# An antibody Fv against ribosomal protein eL38

Our target was large ribosomal subunit protein eL38, from Bilateria.

Target sequence: MPKEVKDIKHFLLIARRKDARSVIIKRNSERVTRQGNTKFKVRCSRYLYTLSVGDKEKAEKLKQSLPPGLNVKEIKPNSKST

Starting Fv, numbered sequentially along each chain: VH: QVQLQESGPGLVKPSETLSLTCTVSGFIDELDNFHWVRQAPGKGLEWLGVIWADGFAFYNTPFTSRLTISVDTSKNQFSLKLSSVTAADTAVYYCARKGGGNNMHWGQGTLVTVSS VL: EIVLTQSPDFQSVTPKEKVTITCRASQSVSSNLHWYQQKPDQSPKLLIKHASTLASGIPSRFSGSGSGTDFTLTINSLEAEDAATYYCQQTASWVLTFGQGTKLEIK

Predicted complex (target, then binder):
Amino acid sequence: MPKEVKDIKHFLLIARRKDARSVIIKRNSERVTRQGNTKFKVRCSRYLYTLSVGDKEKAEKLKQSLPPGLNVKEIKPNSKST
Amino acid sequence: QVQLQESGPGLVKPSETLSLTCTVSGFIDELDNFHWVRQAPGKGLEWLGVIWADGFAFYNTPFTSRLTISVDTSKNQFSLKLSSVTAADTAVYYCARKGGGNNMHWGQGTLVTVSS
Amino acid sequence: EIVLTQSPDFQSVTPKEKVTITCRASQSVSSNLHWYQQKPDQSPKLLIKHASTLASGIPSRFSGSGSGTDFTLTINSLEAEDAATYYCQQTASWVLTFGQGTKLEIK
């Protein structure tokens, strides 16, 4: 079941749980939106926890601070060649 | 620039506790994590464990019964205690910081010899 | 535990030559494989992160490739300063591990 997480400290506590298995990182394009954001989704046994991070520098630091051993998949915004 | 410096006794007797401190220059935030890695003379690198600034630690499996890593953010320090040491624990011990940038930052390393 | 096996253990090489070092993981690490350089009496230095991404400040003669279990570090035109021991490291499991190392010497 999906659950929204409101702050980075709480997200890290969830990501450190033994039942945390993977994290999906999805970046929204700055060129398409008024302000880019990044969503972090940690999959645990019962719930999928989602954190939204608006600050790009903070999102990059969080990505680099994830516990080792999580299967991390990063999805970058699609861009079309012209 | 981030700088790390290991400190502690260079000689430890068998069966005693090896105790090291790493001093970190600059600001430590909640997302920083700190590692201990060792290297026996002429051998490869062995990861010991990691600790975050909030005190959460995770240890390499062979060391879970002997190793404690702790952090004191008010002093910008994190530490290692390894109990019941033997000659096999003789190594250069490195501390390292991961956070802020793309690179892990390593200290200089300190040699600890376990000998009678 | 994920075991990383490097090949060769030792290589004596001539400057300007291409050098290839391999790392094989005992199980898939996806792209969570990193390469370090260590010169005598120095701390390890990150060269390649996530299999193929060059770390900041590293010369472009270094490159990495691979995914899953088989990885390669390449030095396209060896410089004398590249004499060092090279380690792969995986971060795919909670327990991080290093390969046994590959020592490069200059002939």

Every structure and change in binding described here came from computation, and none was measured.

## The surface around target G69 and R16

Round 1 made the replacement VL A92->Q, and predicted affinity fell. The alanine, in CDR-L3, had only grazed target G69. With glutamine, the complex could not be placed reliably, so we had no new contacts to inspect. Perhaps the longer side chain was hard to accommodate beside that target loop. The alanine stayed.

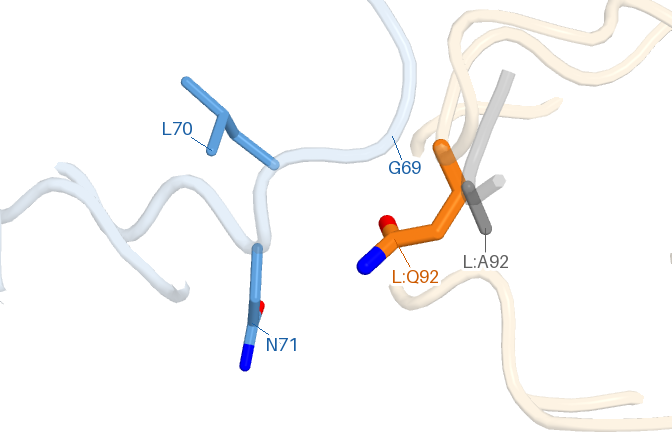
VL A92->Q laid onto the earlier pose near target G69, L70 and N71, with the old side chain gray, the new one orange and target residues blue. Here and below, any dashes link polar atoms that lie close in one sampled model; some don't hold up in repeat predictions, and the text doesn't count them.

In round 2, VH D54->Q was predicted to impair binding severely. This CDR-H2 aspartate had formed a salt bridge with target R16. Glutamine is longer and has no charge to pair with an arginine, which may have contributed, although the variant's structure was too uncertain to tell.

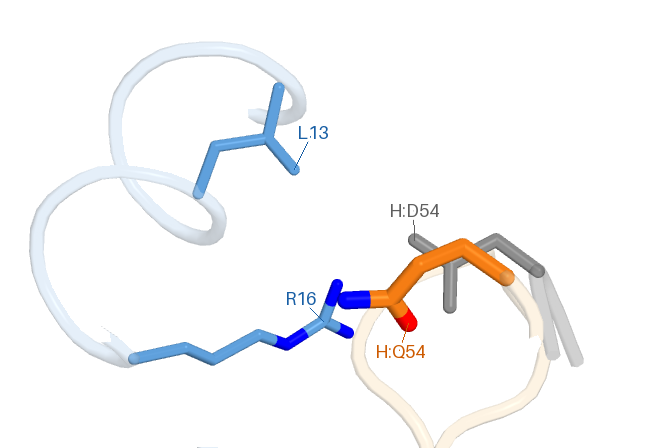
VH D54->Q laid onto the earlier pose, beside target L13 and R16.

Round 3 tried VH D54->I, which left predicted affinity about level. The salt bridge went, the isoleucine lay against target K9, and the pose shifted. VH L31 lost its packing and backbone hydrogen bond with target S65, while VH W52 traded packing against target R16 for S65. VH F58 met target P68, and VL W94 gained a hydrogen bond to the backbone of target L66. Those gains apparently offset the losses, but the starting design remained the best design so far.

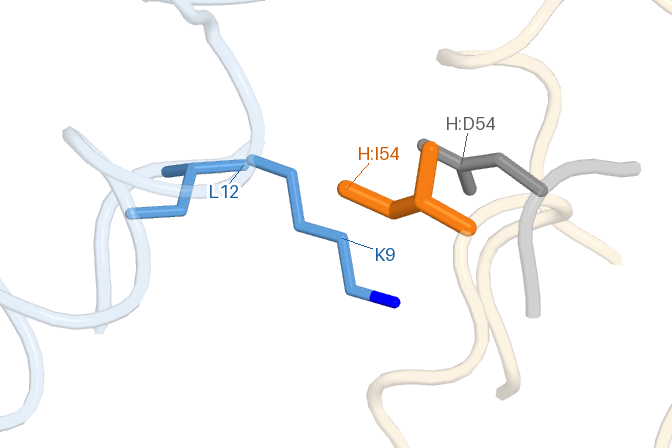
VH D54->I near target K9 and L12, with the old binder laid onto the new pose.

## CDR-H2 and the CDR3 loops

Round 4, VH W52->F, was predicted to be harmful. Consider the two jobs this CDR-H2 tryptophan had done: it rested against target R16 and P67, and it hydrogen-bonded to the backbone of target S65. No dependable structure emerged for the variant, but phenylalanine has a smaller ring and no donor, so it probably served both jobs less well.

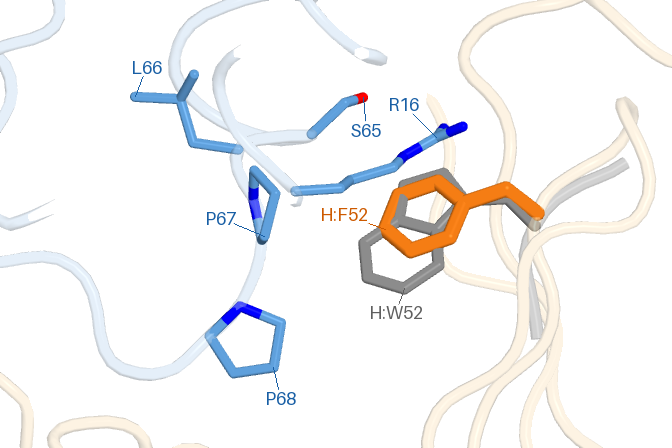
VH W52->F among target R16, S65, L66, P67 and P68.

With VH G100->R in round 5, predicted affinity hardly moved. The glycine, in CDR-H3, had brushed target K61, and the arginine made similarly faint contact with target E60 and Q64. You might expect a salt bridge with that glutamate, but none appeared, and the replacement was not kept.

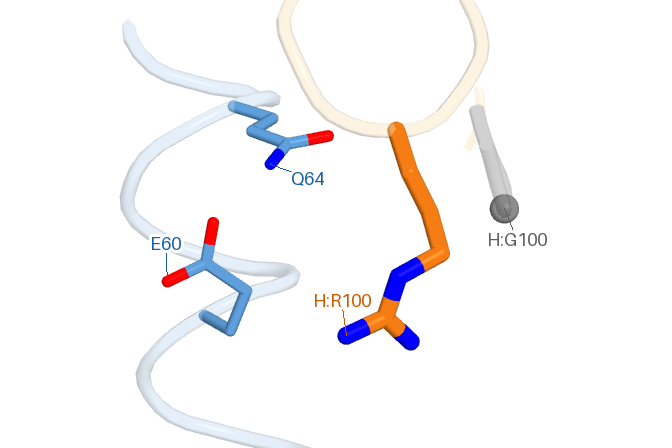
VH G100->R near target E60 and Q64, with the old binder laid onto the new pose.

Round 6 paired VH W52->Y with VH F56->W and was predicted to be harmless, though no help. The tyrosine lay against target R16 and S65 and hydrogen-bonded to the backbones of S65 and L66. It gave up target P67, but the new tryptophan reached P67 and P68 as well as R16, the phenylalanine's only partner. Meanwhile, VL W94 lost target R16 and its hydrogen bond to P68, and VL L96 lost P68 too. The heavy chain seemed to gain what the light chain surrendered, and neither replacement was retained.

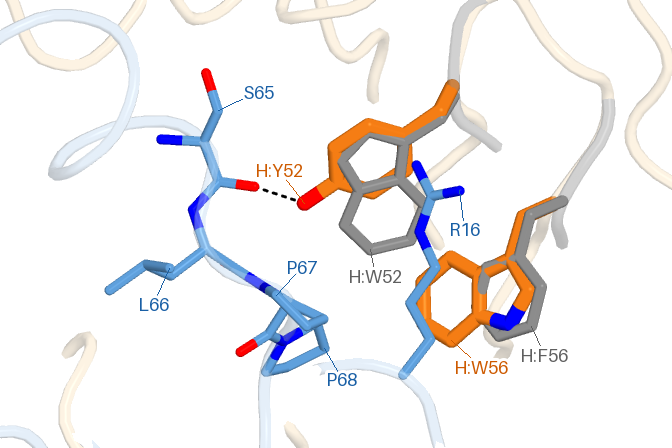
VH W52->Y and VH F56->W with target R16, S65, L66, P67 and P68.

Round 7 brought VL A92->G, and predicted affinity rose. Like the alanine, the glycine only skimmed target G69, so the contacts did not explain the gain. Set beside the glutamine result, it suggested that CDR-L3 benefited from less bulk or more backbone freedom here. This became the best design so far, and VL G92 was carried forward.

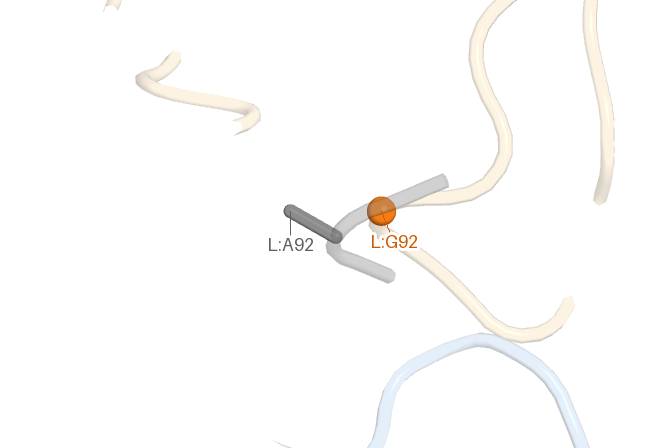
VL A92->G, with no target residue close enough to be drawn.

In round 8, VH W52->F together with VH G100->D sent predicted affinity sharply down. The tryptophan had by now been making a further hydrogen bond to target S65, whereas the glycine had scarcely reached target K61. The variant could not be positioned with confidence. Phenylalanine was already a suspect from round 4, but we could not separate its share from the aspartate's.

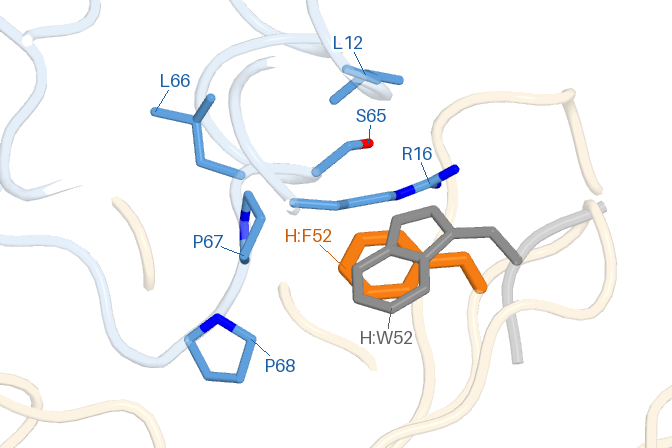
VH W52->F with target L12, R16, S65, L66, P67 and P68.

## The target's helices and the adjoining loop

Round 9 made VH L31->F, which was predicted to impair binding. This CDR-H1 leucine had nestled against target I8, K61 and L62, with a backbone hydrogen bond to S65. Phenylalanine kept all of that and added packing against target K58 and S65, but neighbouring VH E30 lost a salt bridge with target K9. The ring may have nudged the loop out of place. Notice that touching more of the target did not make a better design.

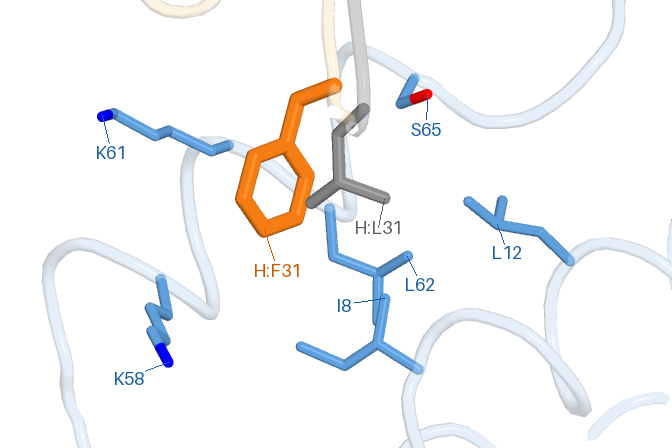
VH L31->F against target I8, L12, K58, K61, L62 and S65.

Round 10 combined VH L31->W and VH W52->Y, and predicted affinity fell steeply. The leucine's fit against the target helices and the tryptophan's hold on target R16, S65 and P67 were both at stake, and no trustworthy pose remained. Crowding at VH position 31 was plausible, but either replacement could have done the damage.

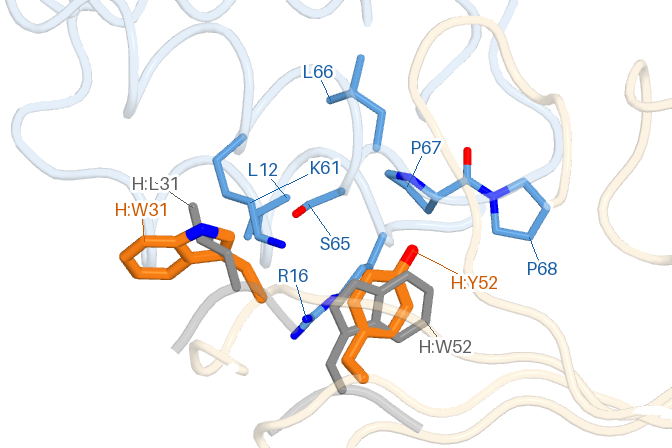
VH L31->W and VH W52->Y with target L12, R16, K61, S65, L66, P67 and P68.

The pair in round 11, VH L31->F and VH F56->D, was predicted to be very harmful. The new contacts could not be established. The leucine replacement alone had cost less, which pointed to an added penalty from the aspartate. VH F56 had lain against target R16, and an aromatic face may have suited that arginine better than another negative charge near VH D54.

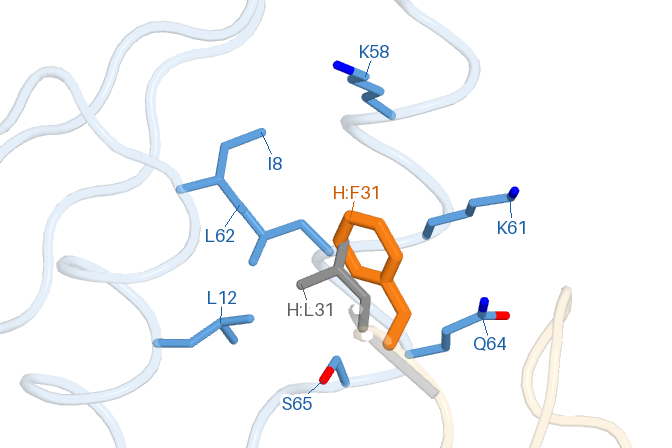
VH L31->F with target I8, L12, K58, K61, L62, Q64 and S65.

In round 12, VL S93->K lowered predicted affinity. The serine, in CDR-L3, had lightly touched target P68 and G69, while the lysine found no lasting partner. Across the interface, VH E30 lost its packing and salt bridge with target K9, and VH W52 lost a hydrogen bond to target S65. Extra positive charge may have been unwelcome near so basic a target, though the local contacts did not show why.

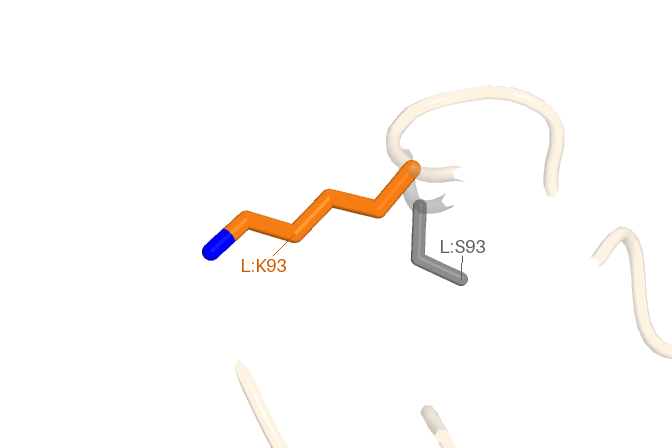
VL S93->K, with the old binder laid onto the new pose and no target residue close enough to be drawn.

Round 13 tested VH W52->Y alone, and it was predicted to impair binding greatly. No reliable structure was obtained. Tyrosine can donate a hydrogen bond, but from a different place on a smaller ring, so it probably could not reproduce the tryptophan's fit with target R16, S65 and P67. Why had it been tolerated in round 6? VH W56 may have compensated, although those designs also differed at VL position 92.

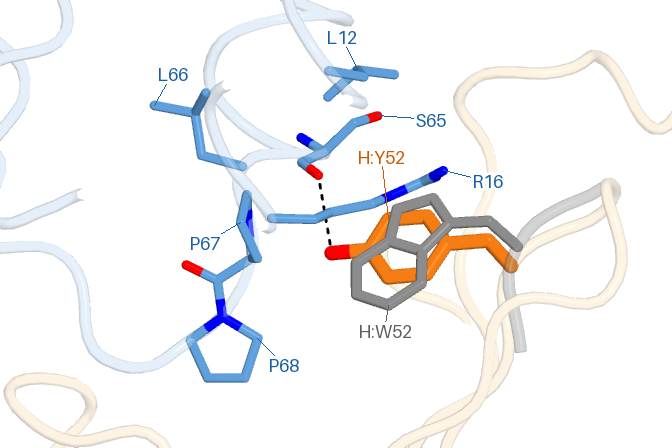
VH W52->Y among target L12, R16, S65, L66, P67 and P68.

## The heavy chain around target Q64 and S65

Round 14 joined VH W52->F to VH N102->K, with a large fall in predicted affinity. The asparagine, in CDR-H3, had made only glancing contact with target E60 and Q64, and the variant's pose was unresolved. Losing the tryptophan's hydrogen bonds to target S65 was again a likely factor, while the lysine's own effect remained unknown.

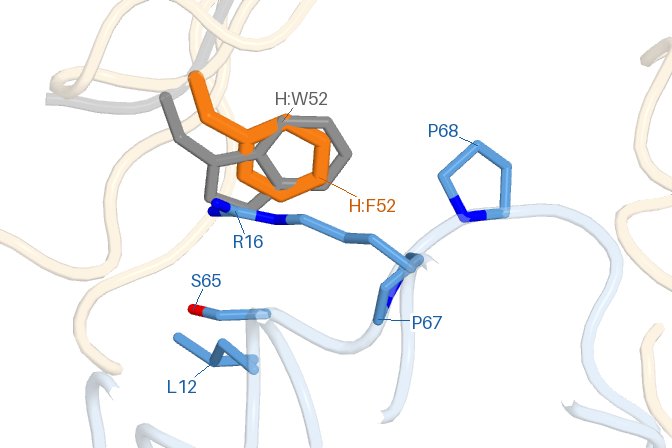
VH W52->F beside target L12, R16, S65, P67 and P68.

Round 15 joined VH F56->Y to VH G100->A and was predicted to improve binding. Tyrosine preserved the aromatic contact with target R16. Where the glycine had grazed target K61, the alanine made a backbone hydrogen bond to target Q64, perhaps because its more restricted backbone steadied CDR-H3. Neither replacement was tested alone, so the credit belonged to the pair. Both entered the best design so far, alongside VL G92.

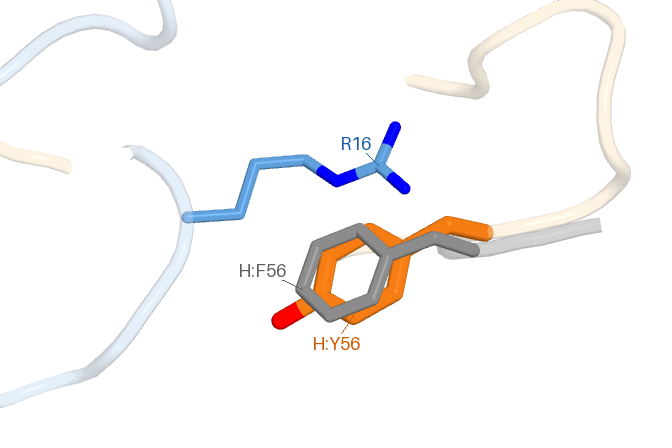
VH F56->Y beside target R16.

In round 16, VH N102->Q was predicted to be essentially neutral. The asparagine had been just within reach of target Q64, and the longer glutamine held no consistent contact. There was apparently little to lose at this position, and the asparagine stayed.

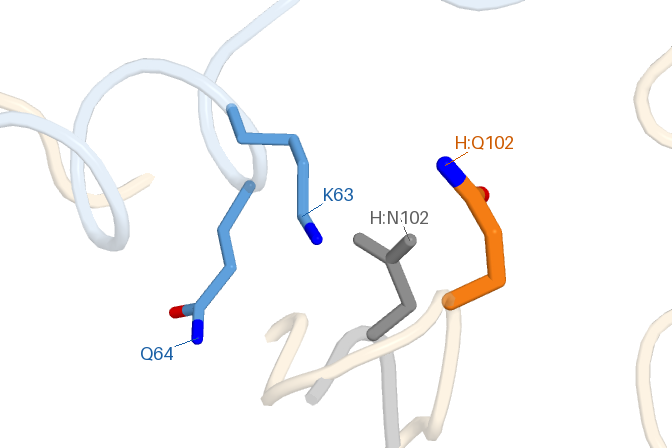
VH N102->Q near target K63 and Q64.

Round 17 introduced VH L31->E and VL T91->I, and predicted affinity dropped heavily. The leucine had sat against target I8, K61 and L62, and the CDR-L3 threonine had shared a backbone-to-backbone hydrogen bond with target G69. Without a credible new pose, we could only infer the cause. Glutamate may have put a charge against nonpolar side chains, isoleucine may have disturbed the light-chain loop, or both.

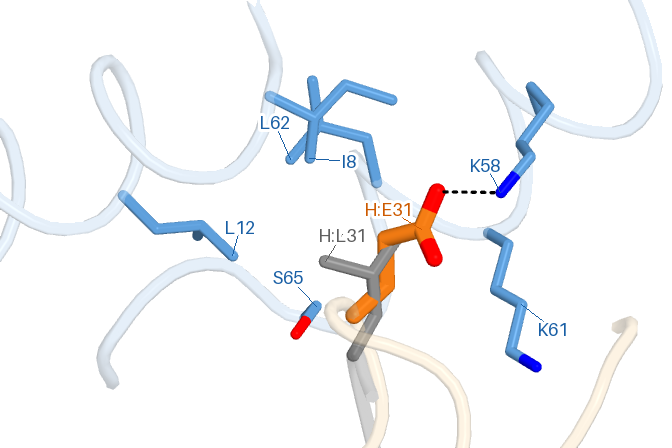
VH L31->E with target I8, L12, K58, K61, L62 and S65.

Round 18 introduced VH N33->V, and predicted affinity rose substantially. This CDR-H1 asparagine had hovered at the edge of target Q64 and S65. Valine settled against S65, although VH E30 lost its packing with target K9. A compact nonpolar side chain probably fitted better than an amide, which is costly to shield from water without a hydrogen-bond partner. The valine was kept.

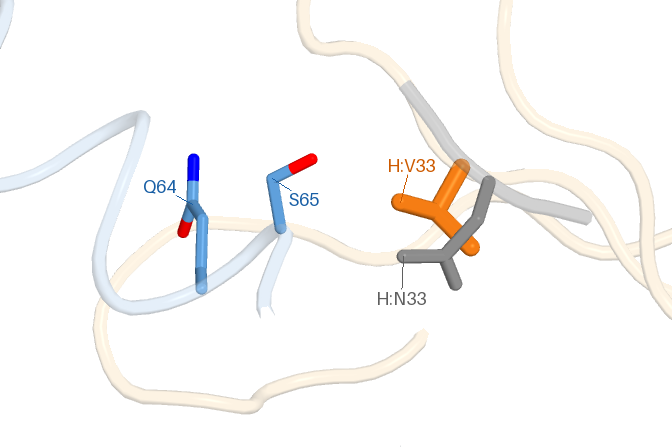
VH N33->V beside target Q64 and S65.

## The whole interface

That gave us the best design overall, carrying VH N33->V, VH F56->Y, VH G100->A and VL A92->G. Its predicted affinity was far above that of the starting design, and its interface was modelled with confidence.

Final Fv: VH: QVQLQESGPGLVKPSETLSLTCTVSGFIDELDVFHWVRQAPGKGLEWLGVIWADGYAFYNTPFTSRLTISVDTSKNQFSLKLSSVTAADTAVYYCARKGAGNNMHWGQGTLVTVSS VL: EIVLTQSPDFQSVTPKEKVTITCRASQSVSSNLHWYQQKPDQSPKLLIKHASTLASGIPSRFSGSGSGTDFTLTINSLEAEDAATYYCQQTGSWVLTFGQGTKLEIK

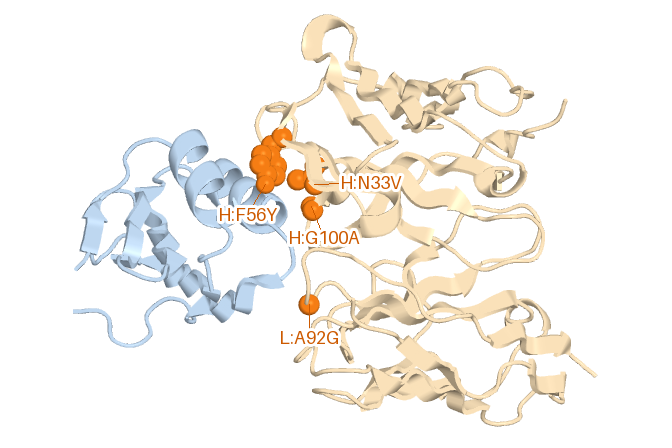
The whole final complex, with the target pale blue, the binder pale orange and the side chains that differ from the start as orange spheres.

So what did this target want from a binder? Around target R16, the predictions favored aromatic faces and a negative charge: VH W52, VH Y56 and VL W94 supplied the rings, and VH D54 the salt bridge. VH W52 also covered target P67 and hydrogen-bonded to S65. Against the helices, they favored medium or small aliphatic side chains, with VH L31 on target I8, K61 and L62 and VH V33 on S65. Acidic residues bordered that patch, VH E30 pairing with target K58 and VH D32 with K61.

In the CDR3 loops, the favored design had small residues and backbone hydrogen bonds. VH A100 joined VH K98 in holding target Q64, and VL T91, next to the new glycine, bonded to target G69 while VL L96 covered P68.

The predictions argued against a smaller ring on its own at VH 52, glutamine at VH 54 or VL 92, lysine at VL 93 and aromatic bulk at VH 31. Acids at VH 31 and VH 56 also looked unfavorable, though they were tried only in pairs. Overall, they favored keeping the main packing contacts and making modest replacements around them.